Student: What surface does this nanobody cover on its target, 4-aminobutyrate aminotransferase from Legionella cherrii?

Target: MKHVSTLSKVLHTKLSGFKEKYEIVGDFRGLGVMQAIELVEDKTTKEPNKAAADRLTRFCLEHGLVVLSCGGYGNVIRLLMPLSTDVNDLEIGLSIIEKGLKTL

Starting nanobody: QVQLQESGGGLVQAGGSLRLSCAASGTIDSIDIMGWYRQAPGKEREFVAAIFPGGNTLYADSVKGRFTISRDNAKNTVYLQMNSLKPEDTAVYYCAVIRPLGSGTRLTYYWGQGTQVTVSS

Predicted structure:
Amino acid sequence: MKHVSTLSKVLHTKLSGFKEKYEIVGDFRGLGVMQAIELVEDKTTKEPNKAAADRLTRFCLEHGLVVLSCGGYGNVIRLLMPLSTDVNDLEIGLSIIEKGLKTL
Amino acid sequence: QVQLQESGGGLVQAGGSLRLSCAASGTIDSIDIMGWYRQAPGKEREFVAAIFPGGNTLYADSVKGRFTISRDNAKNTVYLQMNSLKPEDTAVYYCAVIRPLGSGTRLTYYWGQGTQVTVSS
């Protein structure tokens, strides 16, 4: 229980930061460790950006991280984080995602 | 413990088509990604296409619009339909199963032996 709360707090902090820092990140959502990032063309209109989601997913795969694209427009990136995830592995995964965001 | 066998390679004229098949045997996880890579002489192995557990597909920019990856889950078989082939598509094509472990930050790759595709001008 404390471990899951720790993971959720790290995820929320990092994903909130991505939303603030990157124009292409329109939102993040989920419950606990089941988190997703929504990629947009524009933060105001929230126009879906499937091309960015595909590029991010490919970048992550090439760098050793599997994420899943979903949503009706294919612009949502879902994280694969089991409840037993080590915090260090979570930090590595989030680092790969941020590196990918910087290339978009 | 995954064994992969590619088939369907061969010699084809530019503009032609080929369909590659890859049969997977052994233990396949529901979270496994299946894909195709290729290696031309003197070059490193490069990504071609992948199909994810939910059915999402990804393609290298050089093949997008010409190649289509698909999967038959009942047969544990992945296909690569290659249309509008170009001489630069000439390579050994490798089937891959990519297994995410733990948090998804550790990957195990399983490779087939490869099938030669040669596109003549």
């Amino acid at each position: 229980m404390k471990h899951v709360s720790t993971l959720s707090k790290v995820l929320h902090t990092k994903l909130s930061g991505f939303k603030e820092k990157y124009e292409i990140v329109g939102d993040f959502r989920g419950l606990g460790v089941m988190q997703a990032i929504e990629l947009v063309e524009d933060k105001t209109t929230k126009e879906p950006n499937k091309a960015a989601a595909d590029r991010l997913t490919r970048f992550c795969l090439e760098h050793g991280l599997v994420v899943l694209s979903c949503g009706g427009y294919g612009n949502v990136i879902r994280l694969l984080m089991p409840l037993s995830t080590d915090v260090n592995d979570l930090e590595i995964g989030l680092s790969i995602i941020e590196k990918g965001l910087k290339t978009l | 413990q995954v064994q992969l066998q590619e088939s369907g390679g061969g010699l084809v004229q530019a503009g032609g088509s080929l369909r590659l098949s890859c049969a997977a045997s052994g233990t396949i996880d529901s979270i496994d990604i299946m894909g195709w890579y290729r290696q031309a002489p003197g070059k490193e192995r490069e990504f071609v296409a992948a199909i994810f557990p939910g059915g999402n597909t990804l393609y290298a920019d050089s093949v997008k619009g010409r190649f289509t990856i698909s999967r038959d889950n009942a047969k544990n078989t992945v296909y690569l339909q290659m249309n509008s082939l170009k001489p630069e598509d000439t390579a050994v094509y490798y089937c891959a199963v990519i297994r995410p472990l733990g948090s998804g930050t550790r990957l195990t790759y399983y490779w087939g032996q490869g099938t030669q595709v040669t596109v003549s001008s």

Tutor: It covers a helix bearing target D54, T57, R58 and L61, a loop and strand from G64 to S69, and a patch around T85 and D89. CDR2 meets the helix and strand, while CDR3 lies along the loop and reaches D89. Numbering is sequential along each chain, without an antibody scheme. All structures and binding changes here come from computation, not measurement.

Student: Each mutation goes into the parent, the best design so far. True or false: T57P strengthens binding.

Tutor: False; predicted binding is essentially unchanged. Binder position 57, in CDR2, makes no steady target contact as threonine or proline. The parent stays.

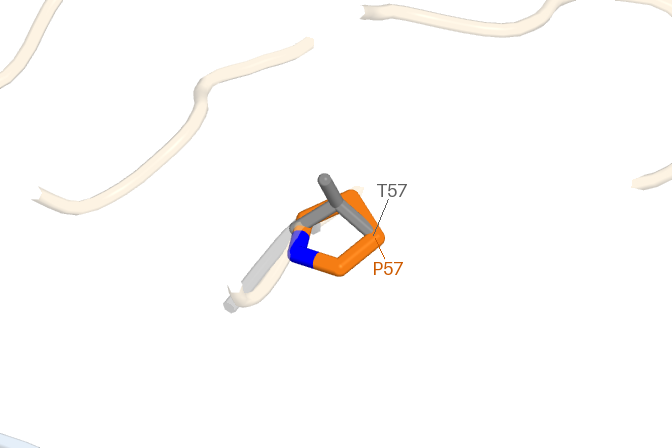
T57P, with the old side chain gray and the new one orange; target residues, blue in these close-ups, are too distant to appear. In every panel, a dashed line is a polar contact in that particular model; only those that persist from model to model count as bonds in the text.

Student: Would G102L disrupt binding?

Tutor: Yes, it is predicted to weaken it. In CDR3, G102 only grazes target P82, and with leucine no reliable binding pose emerges. The loop may need glycine's flexibility.

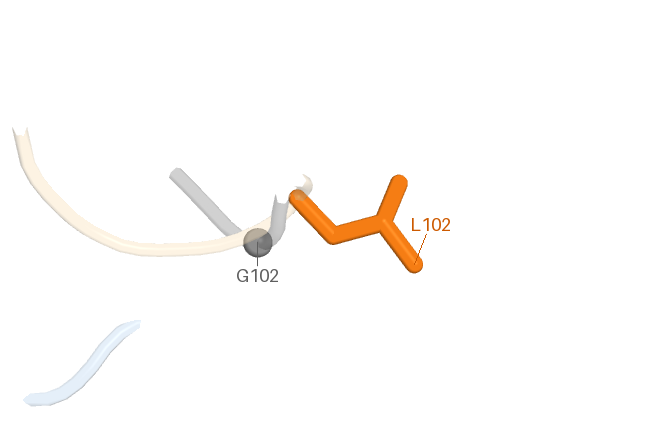
G102L, with no target residue close enough to draw.

Student: Does M34L make this a weaker binder?

Tutor: No, a stronger one in the model. Neither side chain at this CDR1 position steadily touches the target, but binder P53 now rests against target L68. The effect is presumably indirect, perhaps through how the loops are supported. M34L joins the parent.

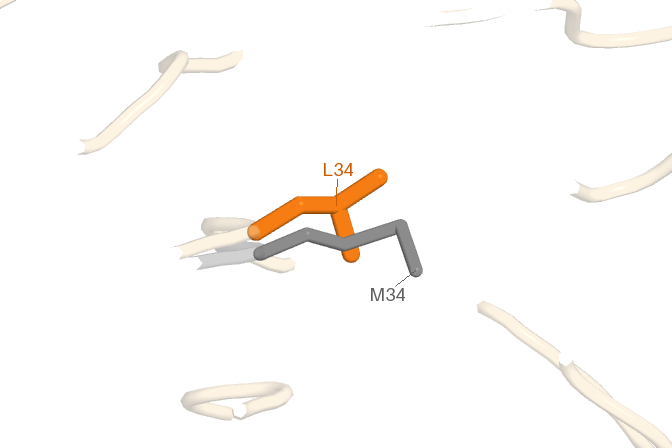
M34L, with no target residue close enough to draw.

Student: True or false: T105I strengthens binding.

Tutor: False; computed binding is about the same. In CDR3, threonine packs against target I92, and isoleucine adds L65 and D89. Binder F52 also reaches target L61, and binder D61 forms a salt bridge with target R58, but the P53 contact goes. Gains and losses may offset each other, and the mutation is left out.

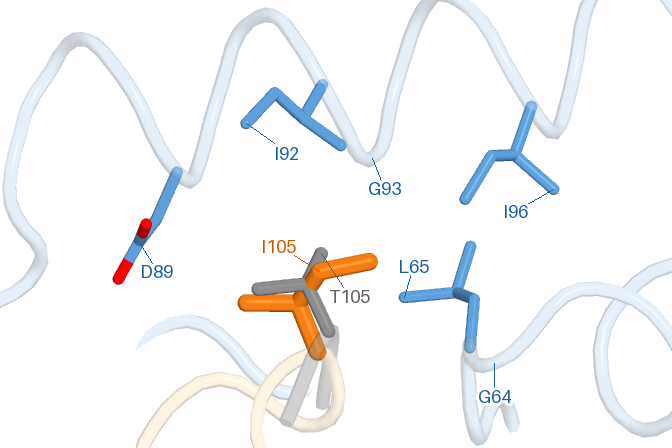
T105I beside target G64, L65, D89, I92, G93 and I96.

Student: Would S103H disrupt binding?

Tutor: Yes, predicted binding falls. This CDR3 serine brushes target residues including L80, P82, T85 and D89. Histidine packs against P82, and binder T105 gains target M81, but binder P53, P100 and L107 lose target L68, L80 and V66, respectively. The ring may shift the loop.

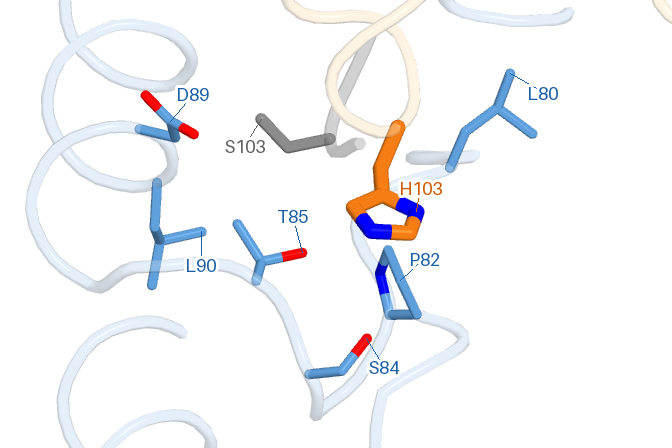
S103H among target L80, P82, S84, T85, D89 and L90.

Student: Does T57P weaken binding now that the parent carries M34L?

Tutor: No, modelled binding is about the same. Proline still has no steady target contact. Binder F52 gains target L61 and binder D61 pairs with target R58, without a clear benefit, so the parent stays.

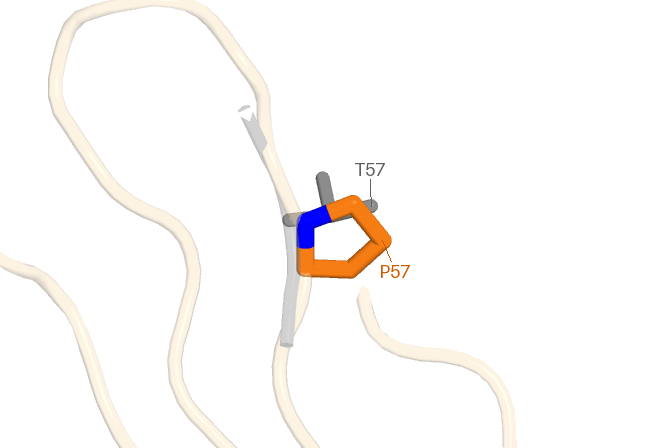
T57P in the M34L background, with no target residue close enough to draw.

Student: True or false: S103R strengthens binding.

Tutor: False; predicted binding gets much weaker. Arginine might seem suited to target D89, but it merely skims it. Binder F52 gains target L68 and binder N56 a hydrogen bond to the target S69 backbone, yet P53, P100 and L107 lose the same contacts as with histidine. Both results suggest a site suited to a small residue.

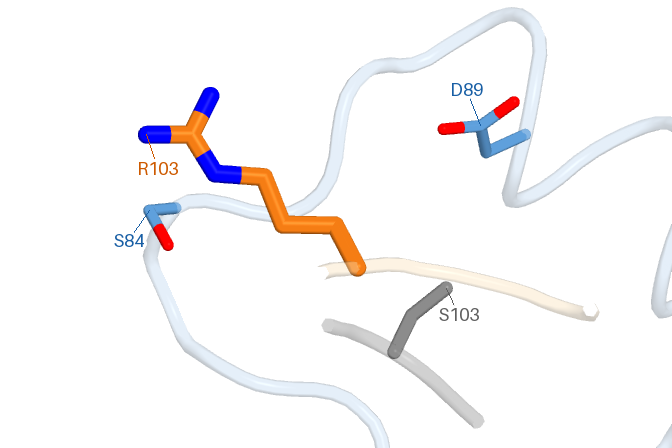
S103R near target S84 and D89, with the old binder laid onto the new pose.

Student: Would G104E disrupt binding?

Tutor: Yes, severely, the model predicts. G104 in CDR3 makes a backbone-to-backbone hydrogen bond with target V66, and glutamate leaves no dependable pose. It probably pushes bulk and charge into a close, nonpolar spot.

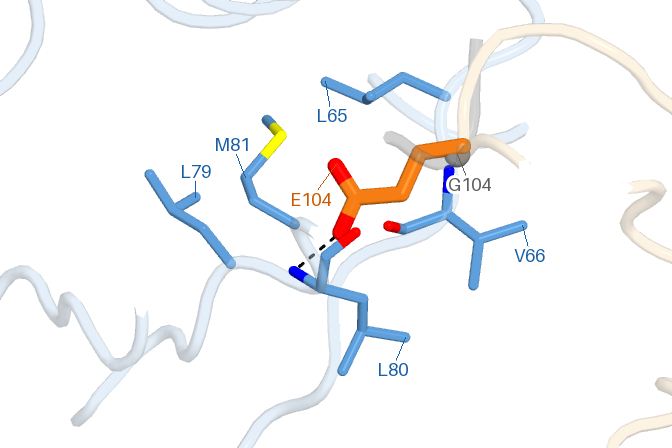
G104E beside target L65, V66, L79, L80 and M81.

Student: Does the shorter G104D make a weaker binder?

Tutor: Yes, far weaker by prediction. Again, a pose with the hydrogen bond to target V66 gives way to no trustworthy pose, so shortening the acidic side chain offers no rescue.

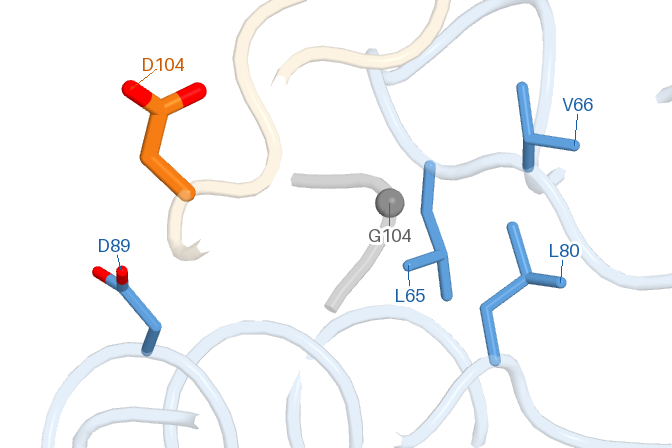
G104D, laid onto the parent's pose, near target L65, V66, L80 and D89.

Student: True or false: L58Y strengthens binding.

Tutor: False; computed binding drops sharply. Binder L58, in CDR2, lies against target D54, T57 and R58 on the helix. With tyrosine the model cannot settle on a pose, possibly because the ring is too large.

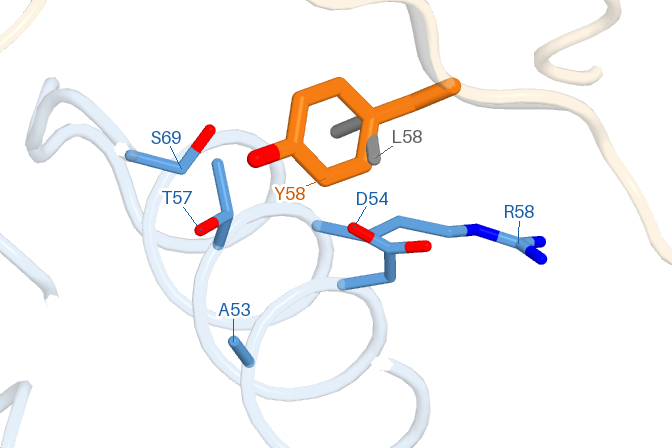
L58Y, laid onto the parent's pose, near target A53, D54, T57, R58 and S69.

Student: Would L58D disrupt binding?

Tutor: Yes, the predicted loss is large, and the pose is again uncertain. Aspartate could in principle pair with target R58, but it removes leucine's nonpolar surface and brings negative charge near target D54. With the tyrosine result, this suggests that both shape and hydrophobicity matter.

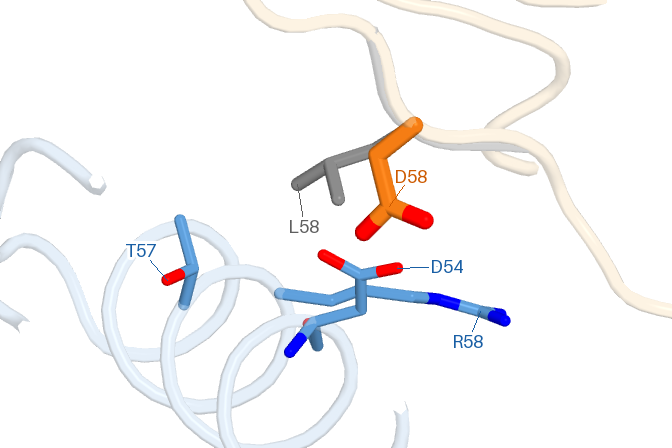
L58D, laid onto the parent's pose, near target D54, T57 and R58.

Student: Does N56G make a weaker binder?

Tutor: Yes, weaker in the model. This CDR2 asparagine hydrogen-bonds to target S69, while glycine, with no side chain to offer, hardly reaches it.

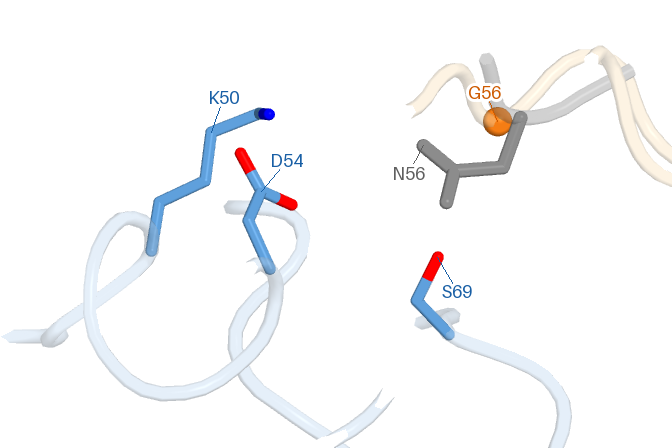
N56G near target K50, D54 and S69.

Student: True or false: N56H strengthens binding.

Tutor: False; expected binding is essentially unchanged. Histidine packs against target S69 and hydrogen-bonds to target D54 instead. Binder S103 gains target T85 while P53 loses target L68. A replacement hydrogen bond may be why histidine is tolerated where glycine is not. The parent keeps asparagine.

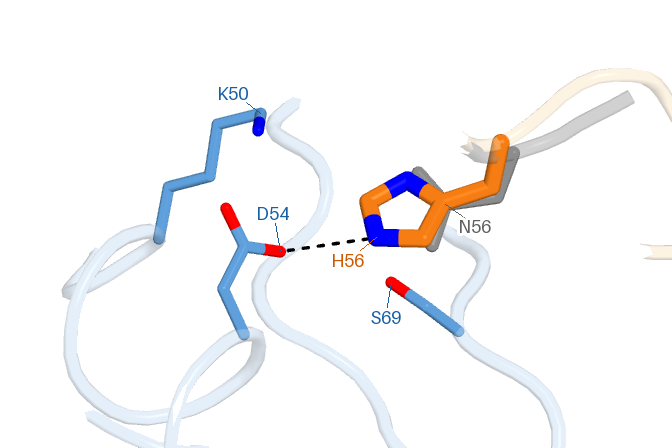
N56H near target K50, D54 and S69.

Student: Would P100Y disrupt binding?

Tutor: Yes, predicted binding declines. In CDR3, proline sits against target V66 and L80, whereas tyrosine keeps only L80. Binder D61 gains its bridge to target R58, but the P53 contact is lost. Proline's compact, rigid ring probably fits this hydrophobic patch better.

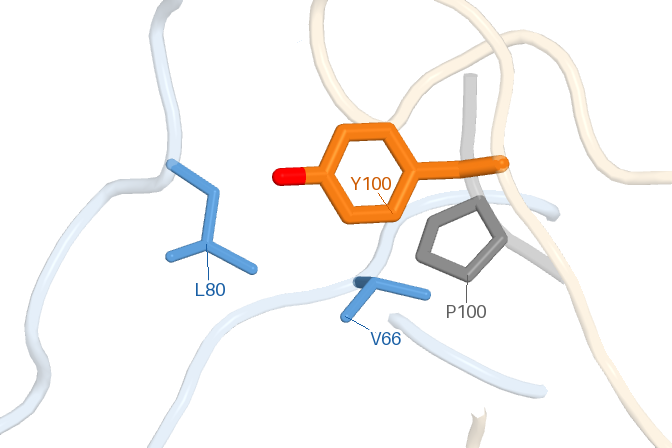
P100Y beside target V66 and L80.

Student: Does G104Y make a weaker binder?

Tutor: Yes, weaker in the prediction, though less so than with the acids. Tyrosine keeps the backbone bond to target V66 and packs against V66 and L80, but binder P100 loses both, and P53 loses target L68. Binder F52 gains target L61, and binder Y59 and D61 engage target R58, without making up the difference. The ring seems to compete with P100 for the same surface.

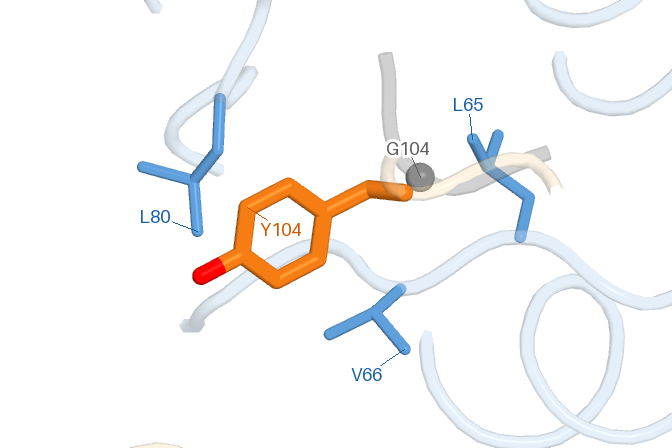
G104Y beside target L65, V66 and L80.

Student: True or false: F52M strengthens binding.

Tutor: True, predicted binding improves. Both side chains at this CDR2 position pack against target T57, so the visible changes lie elsewhere. Binder N56 adds hydrogen bonds to target K50 and D54, and binder D61 forms a salt bridge with target R55, while binder I98 eases away from target L61. Flexible methionine may let CDR2 settle more closely on the helix. F52M joins M34L in the parent.

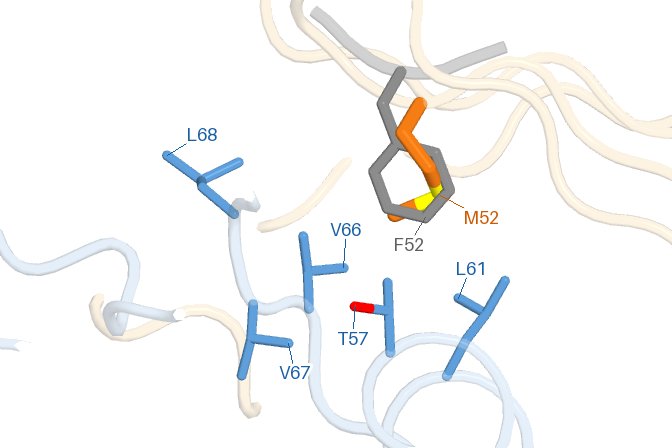
F52M near target T57, L61, V66, V67 and L68.

Student: Would T105I disrupt binding in this parent?

Tutor: No, it enhances modelled binding. Here threonine only brushes target G64, L65, D89 and G93, while isoleucine packs against L65, M81, D89 and I92, a largely hydrophobic site. Binder G104 adds a backbone bond to target L80 and binder F47 reaches target L61, though S103 loses target T85. The same mutation made little difference before F52M, so its value appears to depend on the background. It is carried forward.

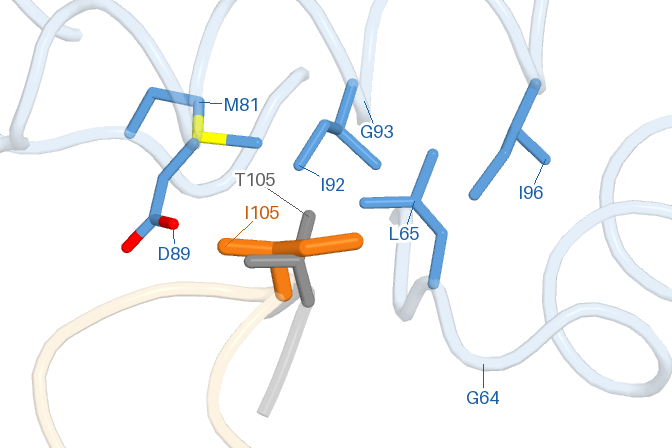
T105I among target G64, L65, M81, D89, I92, G93 and I96.

Student: Does I98F make a weaker binder?

Tutor: Yes, far weaker by computation. In CDR3, isoleucine scarcely meets target L61, and phenylalanine does pack against it, while binder S103 regains target T85. However, binder F47 loses target E62, and binder Y59 and D61 lose their bonds to target R58. The ring may wedge the nanobody away from the helix.

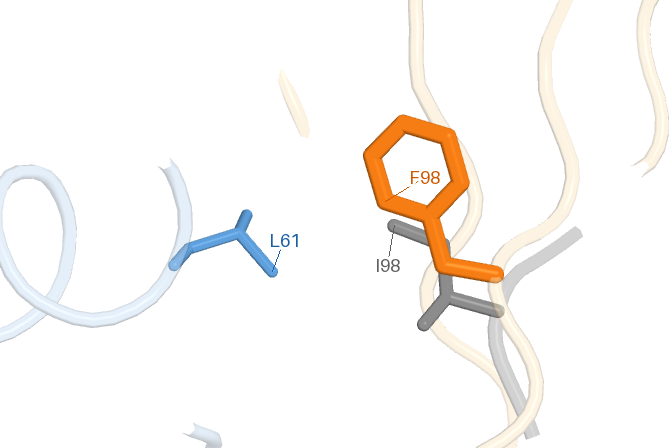
I98F beside target L61.

Student: Which design comes out best overall?

Tutor: M34L/F52M/T105I, which has a confidently modelled interface and is predicted to bind far better than the start.

Its sequence: QVQLQESGGGLVQAGGSLRLSCAASGTIDSIDILGWYRQAPGKEREFVAAIMPGGNTLYADSVKGRFTISRDNAKNTVYLQMNSLKPEDTAVYYCAVIRPLGSGIRLTYYWGQGTQVTVSS

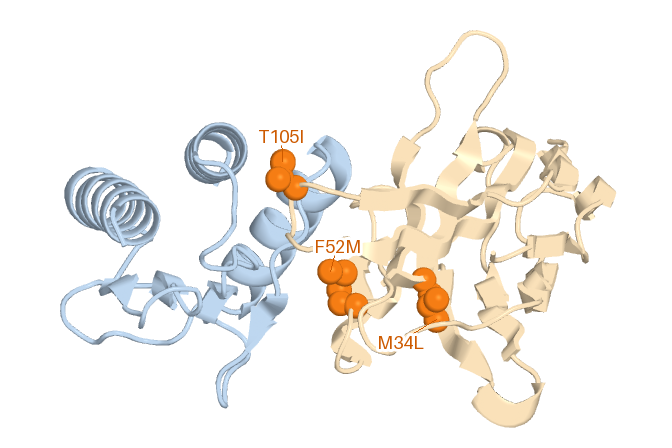
The final complex, with the target pale blue, the binder pale orange and side chains that differ from the start as orange spheres.

Student: What does this target want from a binder?

Tutor: Along the target helix, the predictions favor leucine at binder 58, flexible methionine at 52 and a hydrogen-bonding side chain at 56, with leucine at 34 helping indirectly. Binder F47, Y59 and D61 also hold target R58, though they were never varied.

In CDR3, they favor proline at 100 against target V66 and L80, glycine at 104 bonding to their backbones, and, alongside M52, isoleucine at 105 against target L65, M81 and I92. Binder R106, also never varied, pairs with target D89.

They favor keeping binder 102 and 103 small, and avoiding acids at 58 and 104 and aromatic rings at 58, 98, 100 and 104. On this surface, a larger side chain that gains one contact often costs its neighbors theirs.